Designing a minibinder against a DUF2934 domain-containing protein

The target was a DUF2934 domain-containing protein from Methylococcaceae, possibly a single domain of it. The site was mostly helical, with alanine, leucine and aromatic side chains among charged ones. All structures and binding changes described here were predicted by computation, and none was observed experimentally.

Target sequence: MSVERRSKNRLQPEEFRQRWIADAAYYRARNRAFAAGGALEDWLEAEKEFNAMLINRYLANVAEDDDDMTIIGLQKLAQTMGLEESYKIHDKKILIHFLQKATGKDPCFQTGSASSTICDQHPDCLWRYECKKLMARWL

Starting binder, 63 residues: SEEEKEAKKEVKEIKEAVKEAAKETGQSEKSILKRFIRYLEEYPDPFPENYKTLLKLLKKLLD

Computed backbone of the complex, before any changes:
């Protein structure tokens, strides 16, 4: 009997991610009646969907605990979403802009203009609460 | 063969779409392609019958 088989509630995050994305991509292809030429797009949209769920969970935990986003937490998210060498980036805004782009959104977090025009284009923004929280601190 | 010809056409289209996705997301083309290939290796059943040839050709792009 191997010690590896006795893991405690240990979920292989990479395996869960891959299965979820694959199931979602398959569902998208089926909804498209498996029309030719769409496999990459189906997969990309499924990946964006999973990434948004990860970001939403991270931000919900930060907000619920009245905590701050950390460089390391953002680096881990970005690495998961394909930012190689994310550990070299020590700027929260740069990491968050990558995460916004990784979910198909404009990289508008704390861009200084936070203009109503940009915000109006993204009414379902995952980052709105954290963005407002940082603005309140600057008062 | 016809299957290889169709697979090469699909590879060209995927390569172009990967380039566009990389520009939009800031991710490297190689990173996107690696993850897509990994997906195809794990879930081949919903794709066209030429997916094995497609997969081989896509892997050559990583070389």

On the starting binder's first helix, I14, A17 and V18 gathered around target L40, and A21 met target L44. In the next loop, Q27 hydrogen-bonded to the backbone of target M81. On the second helix, F36 lay against target A39, L40 and W43, and Y39 against target A22, A25 and W43, while R35 and R38 formed salt bridges with target E47 and E14. Loop residues Y43, P46 and F47 completed the interface. Each variant was made from the current lead, initially this design. Residues below are the binder's unless marked as the target's.

A17M+V18A+R38E+F47Y reduced predicted binding. M17 reached target E41 as well as target L40, but the smaller A18 nearly lost that leucine, and E38 gave up the salt bridge to target E14. Y47 met target A39 as phenylalanine had. The losses probably outweighed the methionine's extra reach.

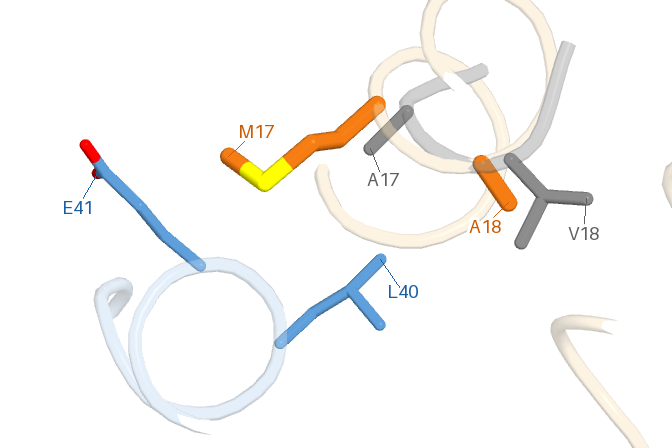
A17M and V18A near target L40 and E41, with old side chains gray, new ones orange and target residues blue. These views use one predicted model apiece and draw its polar contacts as dashes; the description keeps to bonds found in a majority of the models.

A17P+E24K+Q27F+F47Y scored below the starting design. F27 spread over target M81, G82, F98 and A102 but could not make glutamine's hydrogen bond. P17 only grazed target L40 and, lacking a backbone NH, may also have disturbed the first helix.

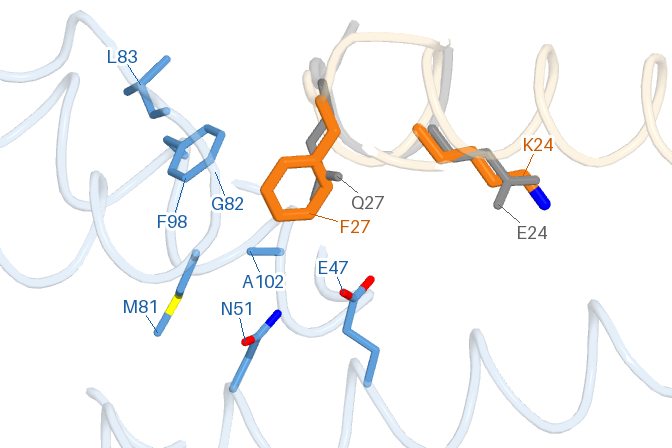
Q27F and E24K with target M81, G82, F98 and A102.

With E24R+R38Q+Y39F+Y43F, predicted affinity fell. R24 put a positive charge near target K48, Q38 lost the salt bridge, and F39 no longer touched target A25. F43 exchanged target R19 for target Q18. Repulsion and lost contacts could both have contributed.

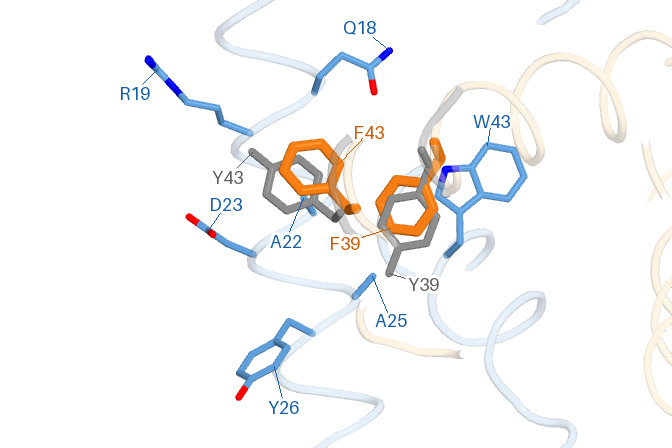
Y39F and Y43F with target Q18, R19, A22, A25 and W43.

A17T+E24R+R35G+Y43H improved predicted binding and became the current lead. Position 35 lost its contacts with target W43 and E47, but the binder shifted and the G35 backbone hydrogen-bonded to target Q18. H43 and Y39 both met target Y26, Y39 also bonding to its backbone, and R38 paired with target E15. T17 and R24 kept their predecessors' contacts. Removing the long arginine may have let the second helix settle differently, though no variant tested that alone.

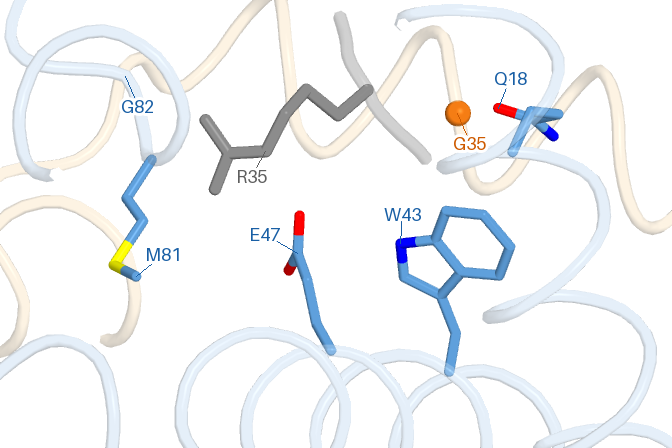
R35G with target Q18, W43 and E47.

V18S+A21L+F36I+Y51R was far less likely to bind, by the model. It could not be placed reliably, so its contacts were unknown. V18, A21 and F36 had covered the hydrophobic patch around target L40 and L44, which a polar serine and two reshaped side chains may have fitted poorly.

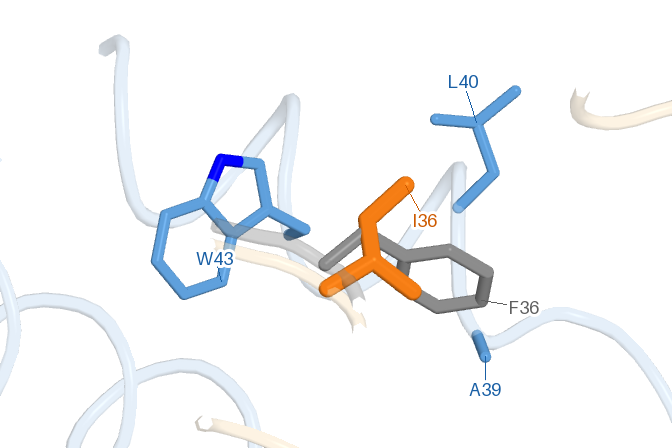
F36I with target A39, L40 and W43.

Predicted affinity fell sharply with I14D+R24D+G35Y+Y39M. D14 set a charge against the hydrophobic target L40. Y35 leaned on target W43 in place of the bond to target Q18, and M39 lost target Y26 along with tyrosine's hydrogen bonds to the target backbone. The binder shifted and V18 left target L40, suggesting that both helices had suffered.

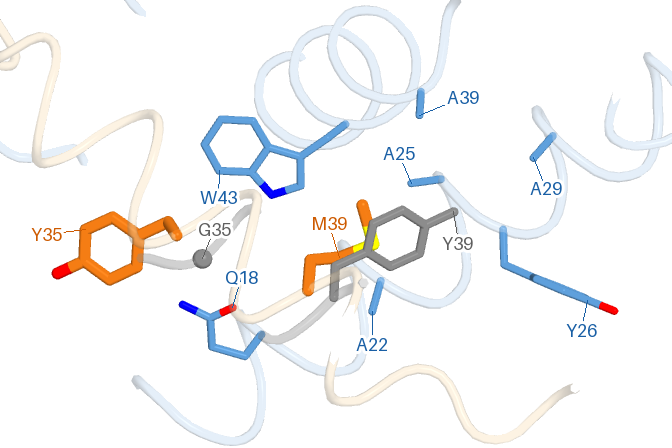
Y39M and G35Y with target Q18, A22, A25, Y26 and W43.

R24E+G26N+Q27M+F36L left predicted binding about unchanged and was not kept. L36 lost target A39 but held target L40 and W43, while N26 gained target F98 and K101, and M27 met target E47. Either leucine was an adequate hydrophobic substitute here or the new contacts offset its cost.

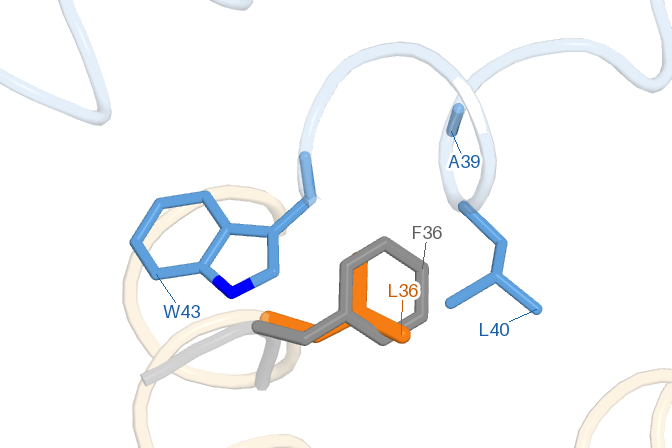
F36L with target A39, L40 and W43.

T25R+I32N+Y39N+L40F scored far below the current lead, and no trustworthy bound structure emerged. Asparagine was probably too small and polar to replace Y39 across target A22, A25, Y26 and W43. The other replaced residues had touched the target only lightly, although changing I32 and the binder's own L40 might have affected its fold.

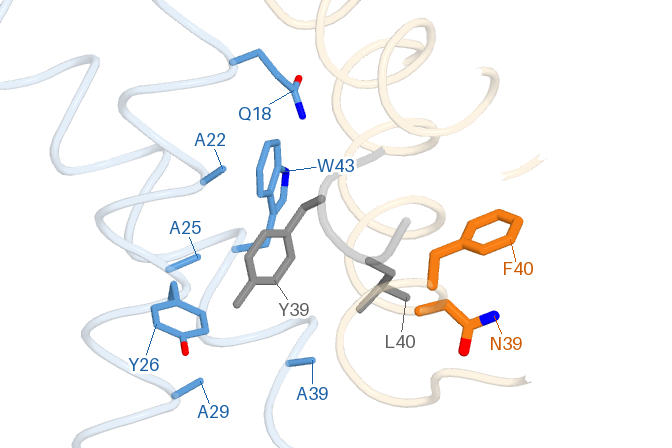
Y39N and L40F, laid onto the earlier design's pose, with target A22, A25, Y26, A39 and W43.

G35D+R38G+P46V+Y51N was predicted to destabilize the complex. D35 lost the bond to target Q18 and brought a negative charge close to target E47. G38 removed the salt bridge to target E15, and V46 kept target Y26 but lost target F34. A new hydrogen bond from D45 to target Y26 apparently did not compensate.

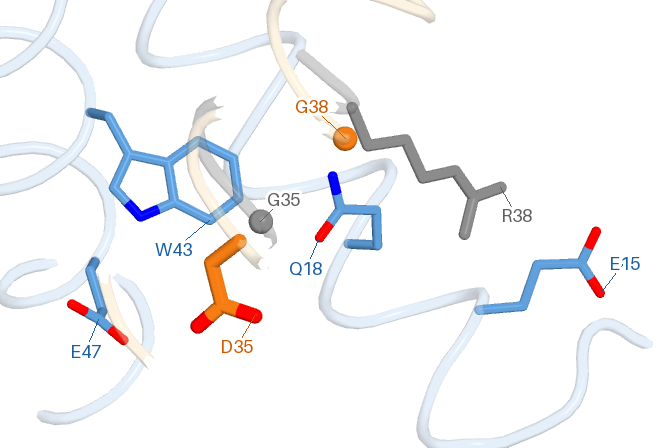
G35D and R38G with target E15, Q18, W43 and E47.

Predicted affinity rose with T25Q+E42M+L54I+K60E, which became the current lead. Where T25 had made only glancing contacts, Q25 rested against target K48. E42 had had no lasting partner, whereas M42 lay on target R19 and A22, plausibly extending the second helix's nonpolar face. Positions 54 and 60 stayed off the interface, though indirect effects were possible. The gain came despite the loss of the salt bridge from R38 to target E15.

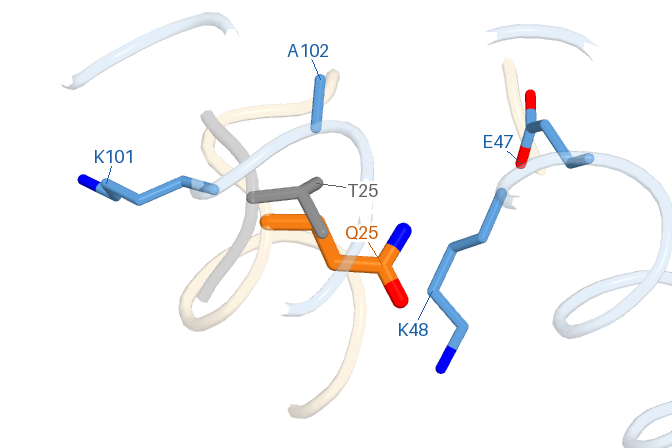
T25Q with target E47, K48, K101 and A102.

Q25T+Q27R+H43K+P48G scored about level with the current lead and was not carried forward. R27 and K43 added salt bridges to target E47 and D23. Meanwhile T25 lost target K48, V18 and A21 left target L40 and L44, and G35 lost its hydrogen bond. The gains and losses seemed to cancel.

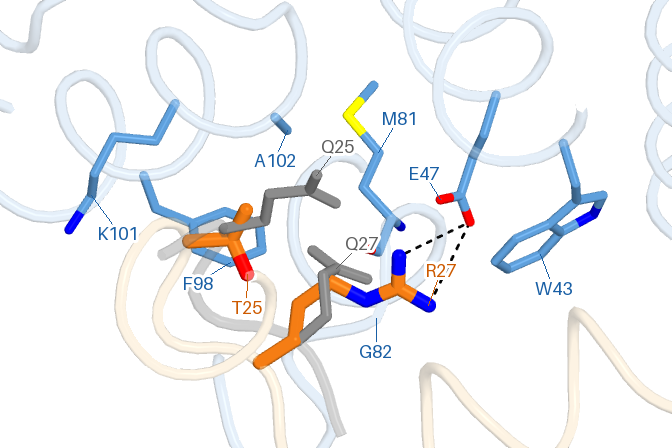
Q27R and Q25T with target E47, M81, G82, F98 and K101.

G35L+R38T+Y39W+H43F greatly reduced predicted binding. W39 kept tyrosine's partners, added target A39 and bonded to the backbone of target A22, so its own contacts did not explain the result. However, L35 and T38 lost target Q18, F43 lost target A22, and in the shifted pose Q25, Q27 and M42 each lost a contact. Added bulk at 35 and 39 may have displaced the binder.

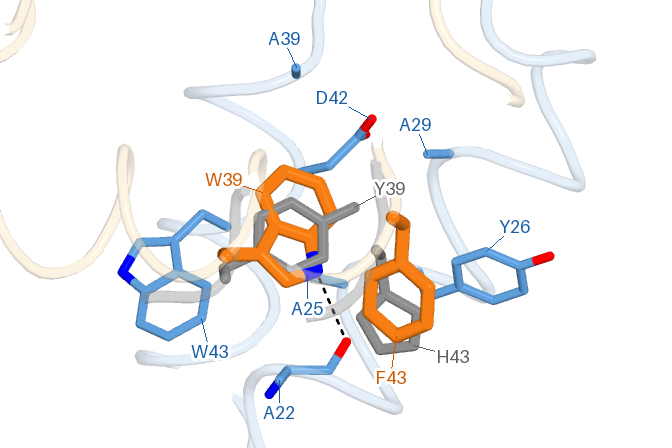
Y39W and H43F with target A22, A25, Y26, A39 and W43.

I14M+Q25N+F36R+R38D made the design much less likely to bind, by the model, and left its placement uncertain. R36 put a charge where phenylalanine had covered target A39, L40 and W43, a likely penalty. The shorter N25 and D38 may also have fallen short of target K48 and Q18.

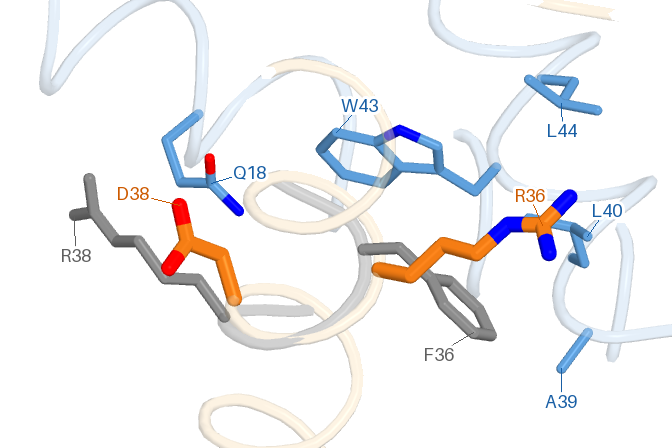
F36R and R38D, laid onto the earlier design's pose, with target Q18, A39, L40 and W43.

I14T+V18I+G35H+F36W was predicted to destabilize the complex severely. There was no dependable pose from which to read contacts. Larger side chains at 35 and 36 may have crowded target W43, while T14 offered target L40 less hydrophobic surface than isoleucine had.

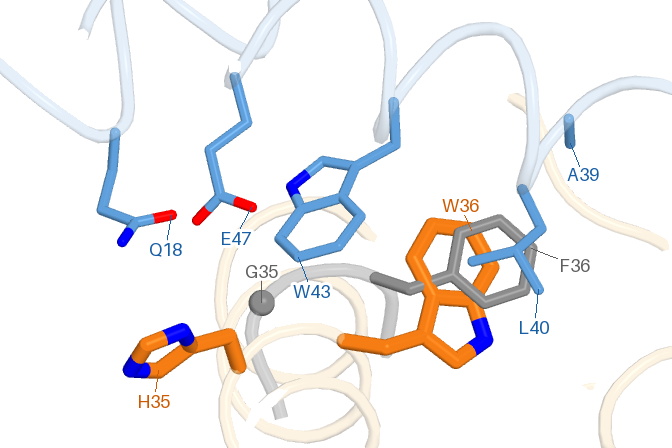
F36W and G35H with target Q18, A39, L40 and W43.

With F36L+R38Q+M42F+H43F, predicted affinity fell steeply. The binder moved, L36 lost target W43, and F42 made none of methionine's contacts. F43 traded target A22 for target F34, while Q38 stayed on target Q18. Since F36L had been tolerated earlier, the drop probably depended on the accompanying changes or the different lead.

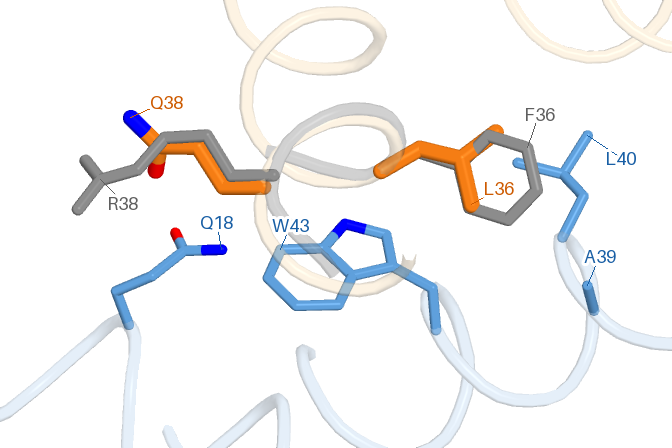
F36L and R38Q with target Q18, A39, L40 and W43.

I14V+R38F+Y39H+M42F scored far below the current lead. V14 scarcely reached target L40, H39 lost target A22 and Y26, G35 lost its hydrogen bond, and F36 came off target W43. F38 and F42 both lay on target R19 and A22, but that packing apparently could not replace the central contacts.

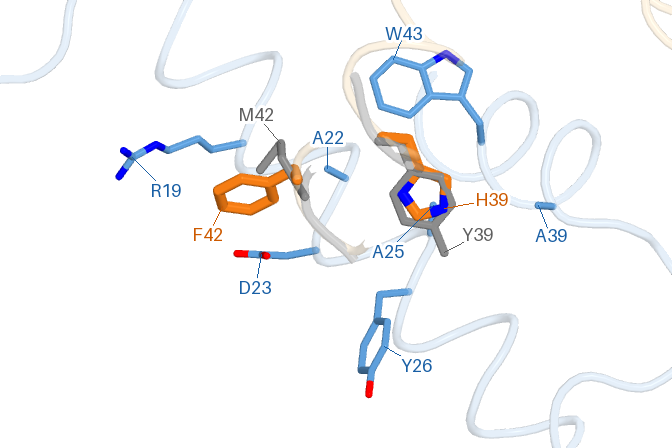
Y39H and M42F with target R19, A22, A25, Y26 and W43.

The best design overall carried A17T+E24R+T25Q+R35G+E42M+Y43H+L54I+K60E. Its predicted binding was greatly improved over the start, and its interface was modelled with confidence.

Final binder: SEEEKEAKKEVKEIKETVKEAAKRQGQSEKSILKGFIRYLEMHPDPFPENYKTILKLLKELLD

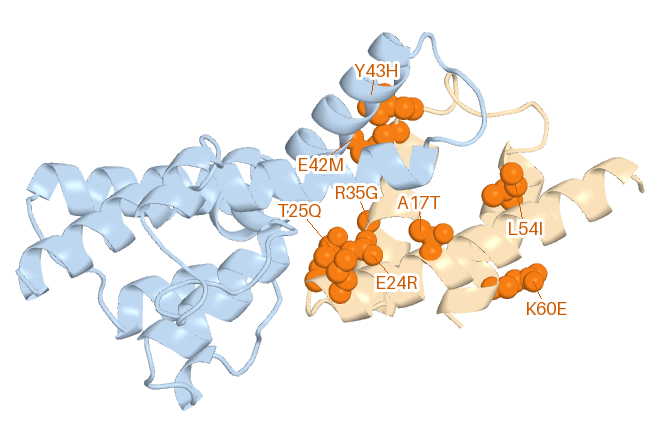
The final complex, with the target pale blue, the binder pale orange and side chains that differ from the start as orange spheres.

Because changes always came in groups, preferences at single positions remained inferences. The predictions favored hydrophobic cover of target L40, L44 and W43 by I14, V18, A21, I32 and F36, with leucine at 36 tolerated in only one of two settings. They favored tyrosine at 39, spanning target A22, A25, Y26 and W43, and glycine at 35, its backbone close to target Q18. Around this center, the best combination placed flexible methionine at 42 on target R19 and A22, histidine at 43 and proline at 46 on target Y26, and glutamines at 25 and 27 by target K48 and M81. Arginine at 38 stayed in every lead, although salt bridges did not consistently track predicted affinity. The predictions disfavored variants that put charged or polar residues at 14, 18 or 36, gave G35 a side chain, replaced Y39, or placed phenylalanine at 42 or 43.